Engineer: The target is 8-oxo-dGTP diphosphatase from a Magnetococcales bacterium: MNRPVVVVAAAWIEDDAGRTLLSQRRPGDSFGMHWEFPGGKLLADETPEAALIRELQEELGITVEDPQPWSFVSHGYETFHLLMLVFHCTRFTGLPEAREVHRFGWFDLEEMTRLEFPPADLPLLSRMIKEKKGSRLGGNDGGWSPGF

The starting minibinder is: MIKLKDEKNEEHYDRLVKMAVQFGIPMAKQENPDASEEEIFKYAIELYYEILKATGLFTEEIAEKYKKKLKEEAKKQLKEKKQ

Analyst: All structures and outcomes here are computed predictions, untested by experiment.

Engineer: In the first round, what does F23E+E46Q+I51L do to the binder? Phe23 lies against the target's Pro69, Ser71, Phe72, Leu85, Val86 and Phe87, while Glu46 and Ile51 have no regular partners.

Analyst: Predicted binding is about level, so the starting design remains the reference. The binder shifts, and Glu23 only grazes target Phe72, but Leu51 reaches the target's Val7, Phe72 and Leu85. That new packing may offset the lost ring.

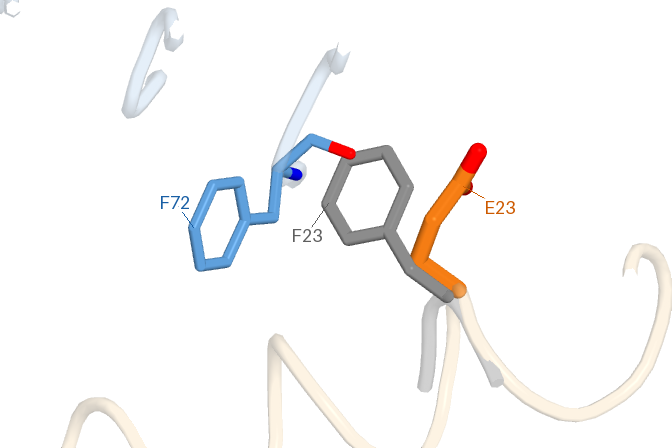
F23E near target Phe72, with the old binder overlaid on the new pose, the old side chain gray, the new orange and the target blue. Dashes in these pictures mark polar contacts in a single prediction; some don't hold up in repeat predictions, and the text doesn't count them.

Engineer: What about F23L+L47I+L57M? Besides Phe23, it changes Leu47, which rests on target Phe72, Leu83 and Leu85, and Leu57, a loop residue without lasting contact.

Analyst: It is predicted to impair binding severely. No reliable pose emerges, and this round cannot separate the swaps.

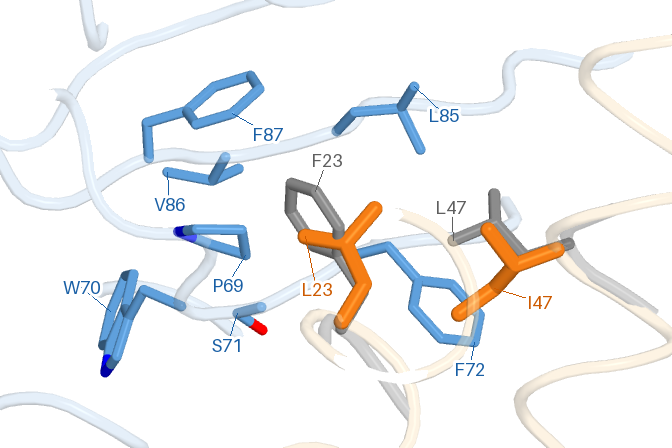
F23L+L47I overlaid on the earlier pose, near target Pro69, Phe72, Leu85 and Phe87.

Engineer: And F23L alone, replacing the ring that spans those target strands?

Analyst: That is enough to diminish predicted binding greatly, again leaving the pose uncertain. Leucine is hydrophobic too, but probably cannot cover the same broad surface.

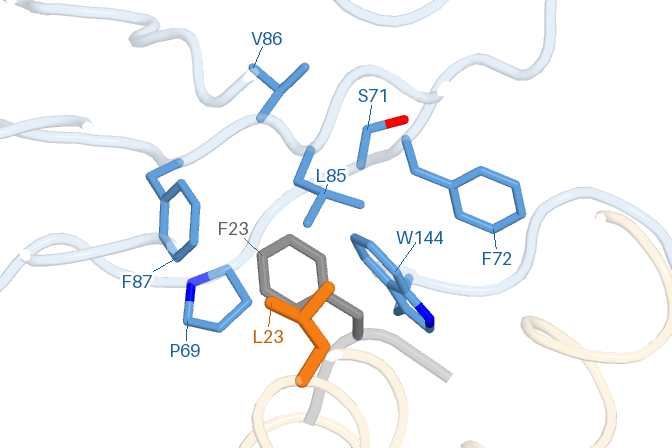
F23L beside target Pro69, Ser71, Phe72, Leu85 and Phe87.

Engineer: Gln30, on the binder's first helix, touches target Arg127. How does Q30F fare?

Analyst: It is predicted to boost binding greatly and becomes the reference. Phe30 lies along the target helix at Arg127, Lys130 and Glu131, and binder Glu50 gains a hydrogen bond to target Ser74. Those charged helix residues have nonpolar stems, which likely make a bed for the ring.

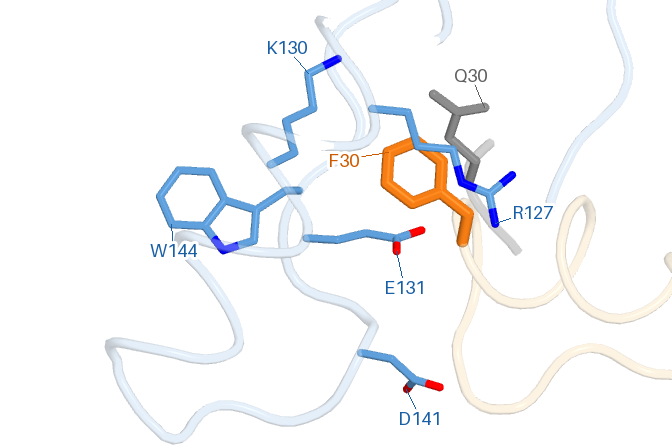
Q30F beside target Arg127, Lys130 and Glu131.

Engineer: What happens with M27Q, where the methionine sits against target Ser71 and Phe72?

Analyst: The swap is predicted to impair binding sharply. The binder moves, and Gln27 trades that packing for a hydrogen bond to target Arg127, apparently a poor substitute for nonpolar contact.

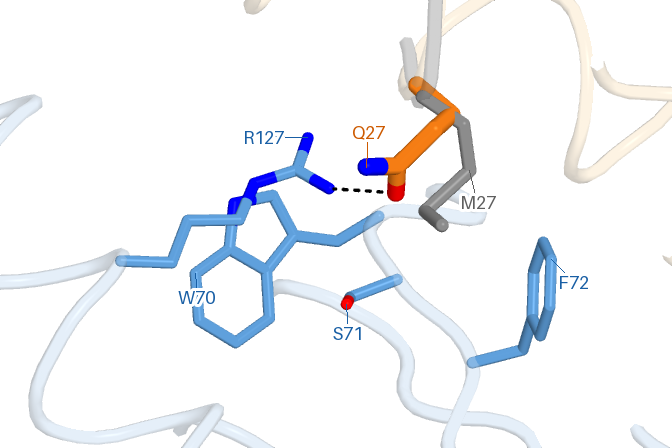
M27Q among target Trp70, Ser71, Phe72 and Arg127.

Engineer: What about M19L+F23I+P26S? Met19 touches target Pro48, Phe23 covers the strands, and Pro26 meets target Trp70 while its backbone hydrogen-bonds to target Arg127.

Analyst: Together they are predicted to improve binding, and all carry into the reference. In a shifted pose, Leu19 spans target Pro48, Pro69 and Phe87, while Ile23 keeps target Pro69, Ser71 and Phe72. Ser26 adds hydrogen bonds to the target's Trp70 backbone and Arg127. The hydroxyl and the leucine's wider reach may both help, but no swap can be credited alone.

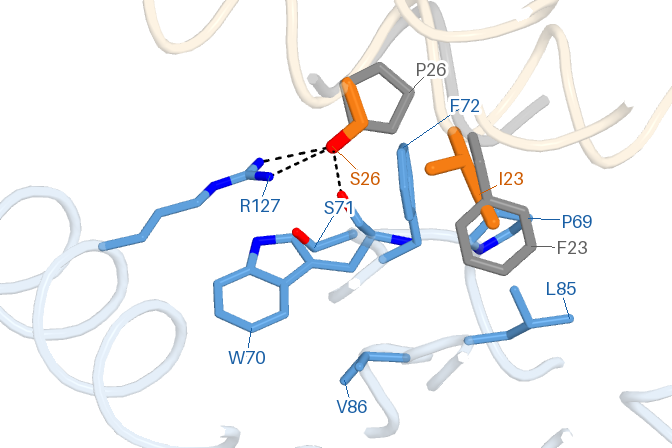
F23I+P26S beside target Pro69, Trp70, Ser71, Phe72 and Arg127.

Engineer: Does I2E matter? Ile2, in a binder loop, just brushes target Asp45.

Analyst: Predicted binding is essentially unchanged, and the reference stays. Glu2 finds no stable partner, so this position seems peripheral.

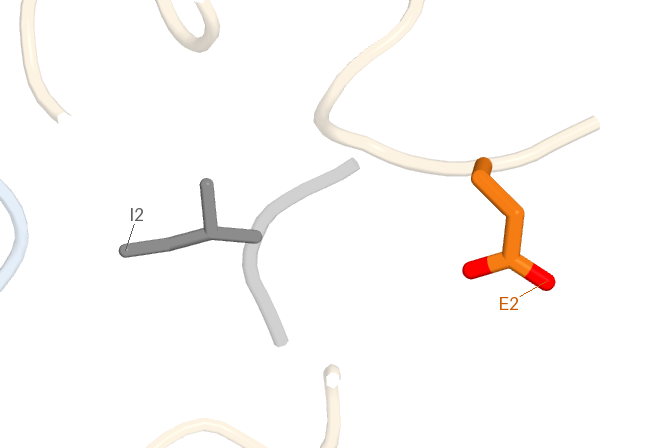
I2E with the old binder overlaid on the new pose and no target residue near enough to draw.

Engineer: And K3N+M27Q+K29L? Neither lysine engages the target, while Met27 still rests on its Ser71 and Phe72.

Analyst: This set is predicted to diminish binding greatly. Asn3 and Leu29 stay unengaged. Gln27 touches target Phe72 and hydrogen-bonds to its backbone and to target Ser71 and Arg127. Those bonds may not repay the cost of stripping water from an amide.

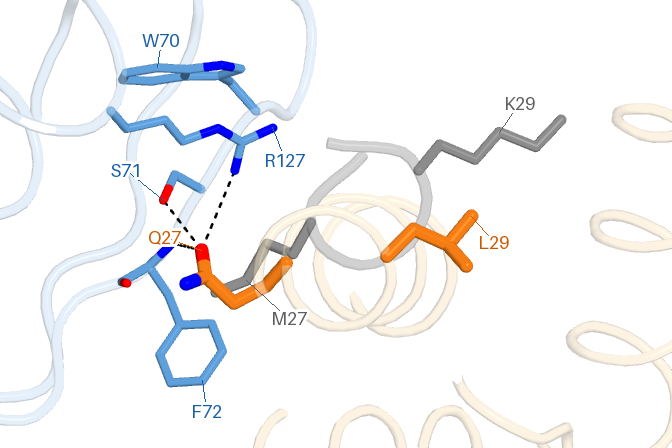
M27Q+K29L with target Trp70, Ser71, Phe72 and Arg127.

Engineer: How about H12N+I23Q+S26Y? On the target side, His12 touches Thr47, Ile23 meets Pro69, Ser71 and Phe72, and Ser26 bonds to Trp70 and Arg127.

Analyst: Binding is predicted to be badly impaired. Without a dependable pose, contacts cannot explain it, though tyrosine might crowd the serine's site and glutamine might sacrifice nonpolar packing.

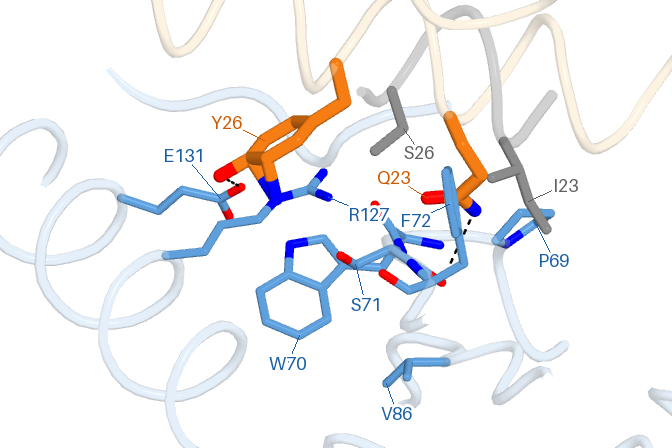
I23Q+S26Y near target Pro69, Trp70, Phe72 and Arg127.

Engineer: What does M27Q do alone in this reference, at the contact with target Ser71 and Phe72?

Analyst: It is predicted to impair binding heavily here too. Gln27 touches target Phe72 and hydrogen-bonds to target Ser71 and Arg127. The same result in both backgrounds suggests that methionine's flexible, nonpolar chain is worth more than added polar bonds.

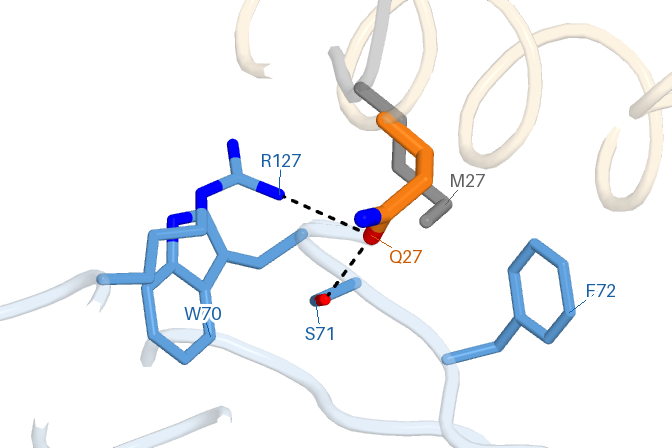
M27Q beside target Ser71, Phe72 and Arg127.

Engineer: Binder Phe30 lies along target Arg127, Lys130 and Glu131. What does F30R bring?

Analyst: Predicted binding is greatly diminished. Arg30 touches target Trp70 and forms a salt bridge with target Glu131, but the binder shifts and its Ser26 loses its bonds to target Arg127. The charge pair likely cannot make up for those and the ring.

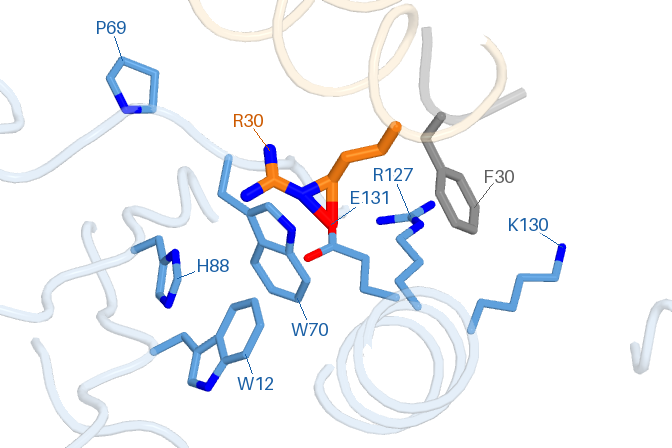
F30R near target Trp70, Arg127, Lys130 and Glu131.

Engineer: And L16F+F30K+E50M? Leu16 touches target Pro48 and Phe30 covers the helix. Glu50 hydrogen-bonds to the target's Ser74 and His81 and leans on its Leu83.

Analyst: The combination is predicted to impair binding severely. Phe16 keeps target Pro48, but Lys30 retains only target Glu131. Met50 contacts target Val5, His81 and Leu83 without the hydrogen bonds. Either loss could contribute.

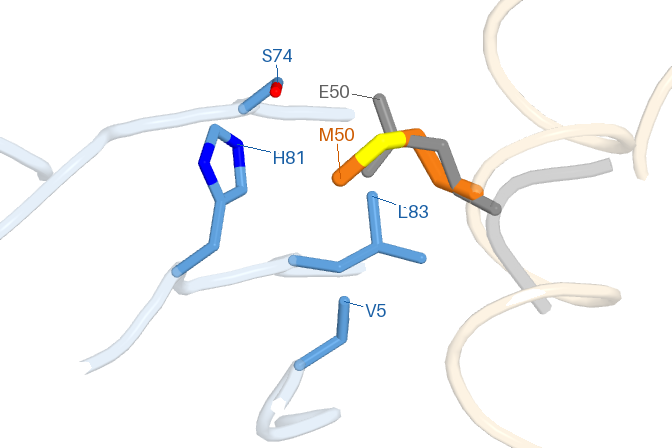
E50M among target Val5, Ser74, His81 and Leu83.

Engineer: What of H12M+F30Y+A54V? His12 meets target Thr47, Phe30 the same helix, and Ala54 target Val5.

Analyst: These swaps are predicted to diminish binding steeply. Met12 moves to target Asp45, while Tyr30 and Val54 keep the old partners. The contacts don't explain so large a drop.

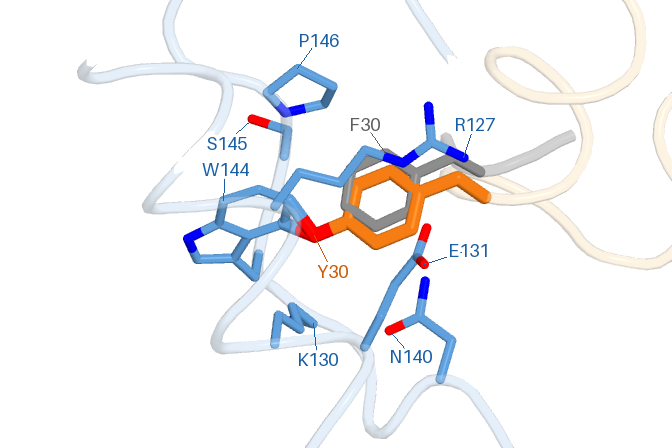
F30Y beside target Arg127, Lys130 and Glu131.

Engineer: Ile51, on the binder's second helix, only skims target Leu83. How does I51R do?

Analyst: It is predicted to impair binding. Arg51 reaches target Val7 and Leu83, but binder Glu50 loses its bond to target Ser74, and binder Leu16 leaves target Pro48. A charge probably suits this greasy patch poorly.

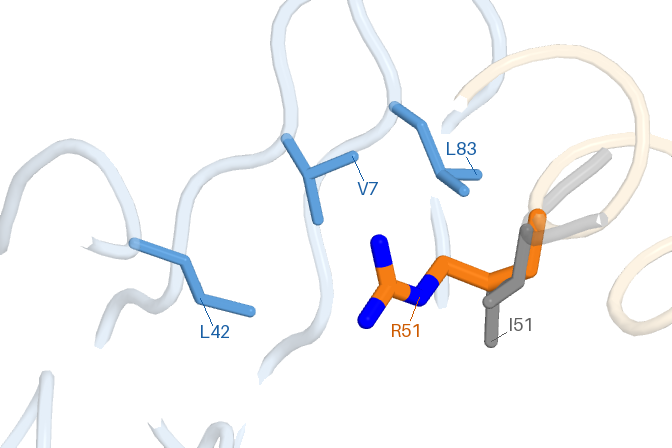
I51R near target Val7, Leu42 and Leu83.

Engineer: What about I23V, where isoleucine rests on target Pro69, Ser71 and Phe72?

Analyst: It is predicted to diminish binding greatly. Val23 has the same partners, so those alone give no explanation. Being a carbon shorter, it may fit more loosely.

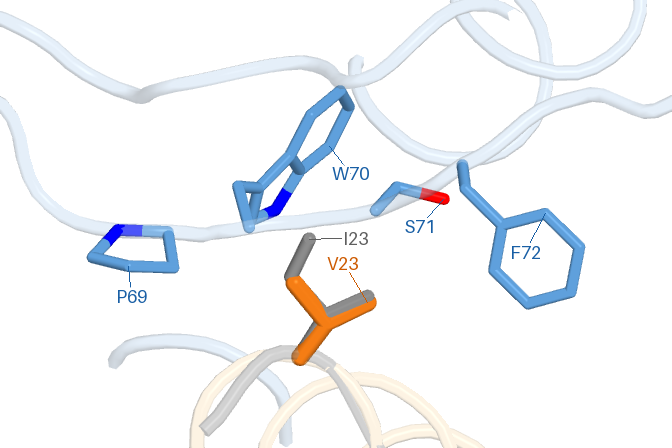
I23V beside target Pro69, Trp70, Ser71 and Phe72.

Engineer: And F30D, replacing the ring on target Arg127, Lys130 and Glu131?

Analyst: Binding is predicted to be impaired. Asp30 stays against target Arg127 and Lys130, with a salt bridge to the former and a backbone hydrogen bond to the latter. Repulsion from nearby target Glu131 and the missing ring probably outweigh these.

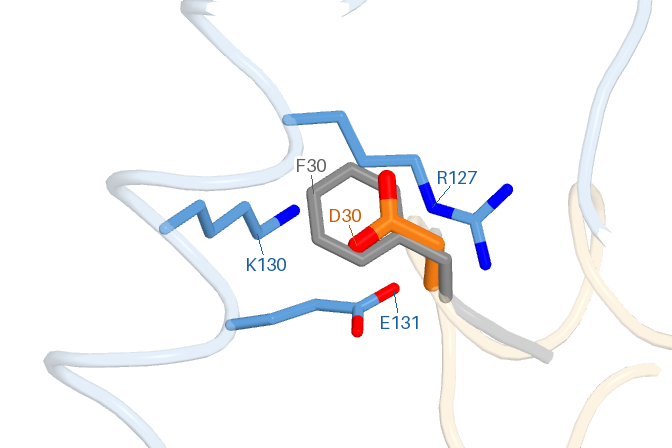
F30D beside target Arg127, Lys130 and Glu131.

Engineer: Which design comes out best overall?

Analyst: The one carrying M19L+F23I+P26S+Q30F, which is predicted to improve binding greatly over the start and has a confidently modelled interface: MIKLKDEKNEEHYDRLVKLAVQIGISMAKFENPDASEEEIFKYAIELYYEILKATGLFTEEIAEKYKKKLKEEAKKQLKEKKQ

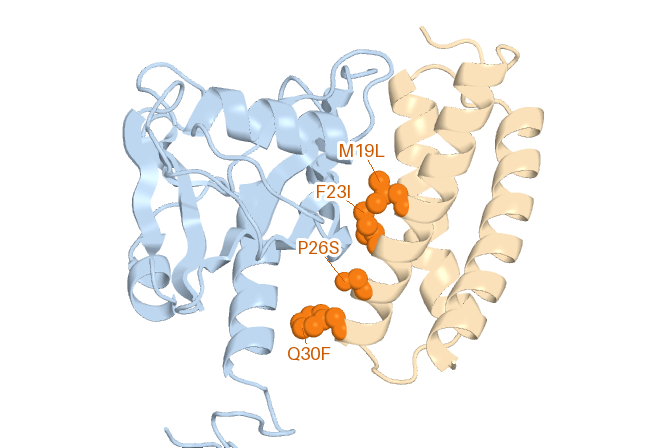
The whole final complex, with the target pale blue, the binder pale orange and side chains changed from the start as orange spheres.

Engineer: So what does this target want from a binder?

Analyst: The predictions favor closely fitted nonpolar side chains over the target's strands. Binder Leu19, Ile23, Met27 and Leu47 together cover target Pro69, Phe72, Leu83, Leu85 and Phe87, while Phe30 lays its ring along the target helix. Shape and context seem to matter at binder position 23: leucine replaces phenylalanine poorly, valine replaces isoleucine poorly, and isoleucine is seen only alongside Leu19 and Ser26.

Polar groups are favored at binder Ser26, facing target Trp70 and Arg127, and Glu50, facing target Ser74 and His81, though neither position is varied alone. The predictions argue against glutamine at binder position 27, charge at 30 and arginine at 51, even when these add hydrogen bonds, salt bridges or packing.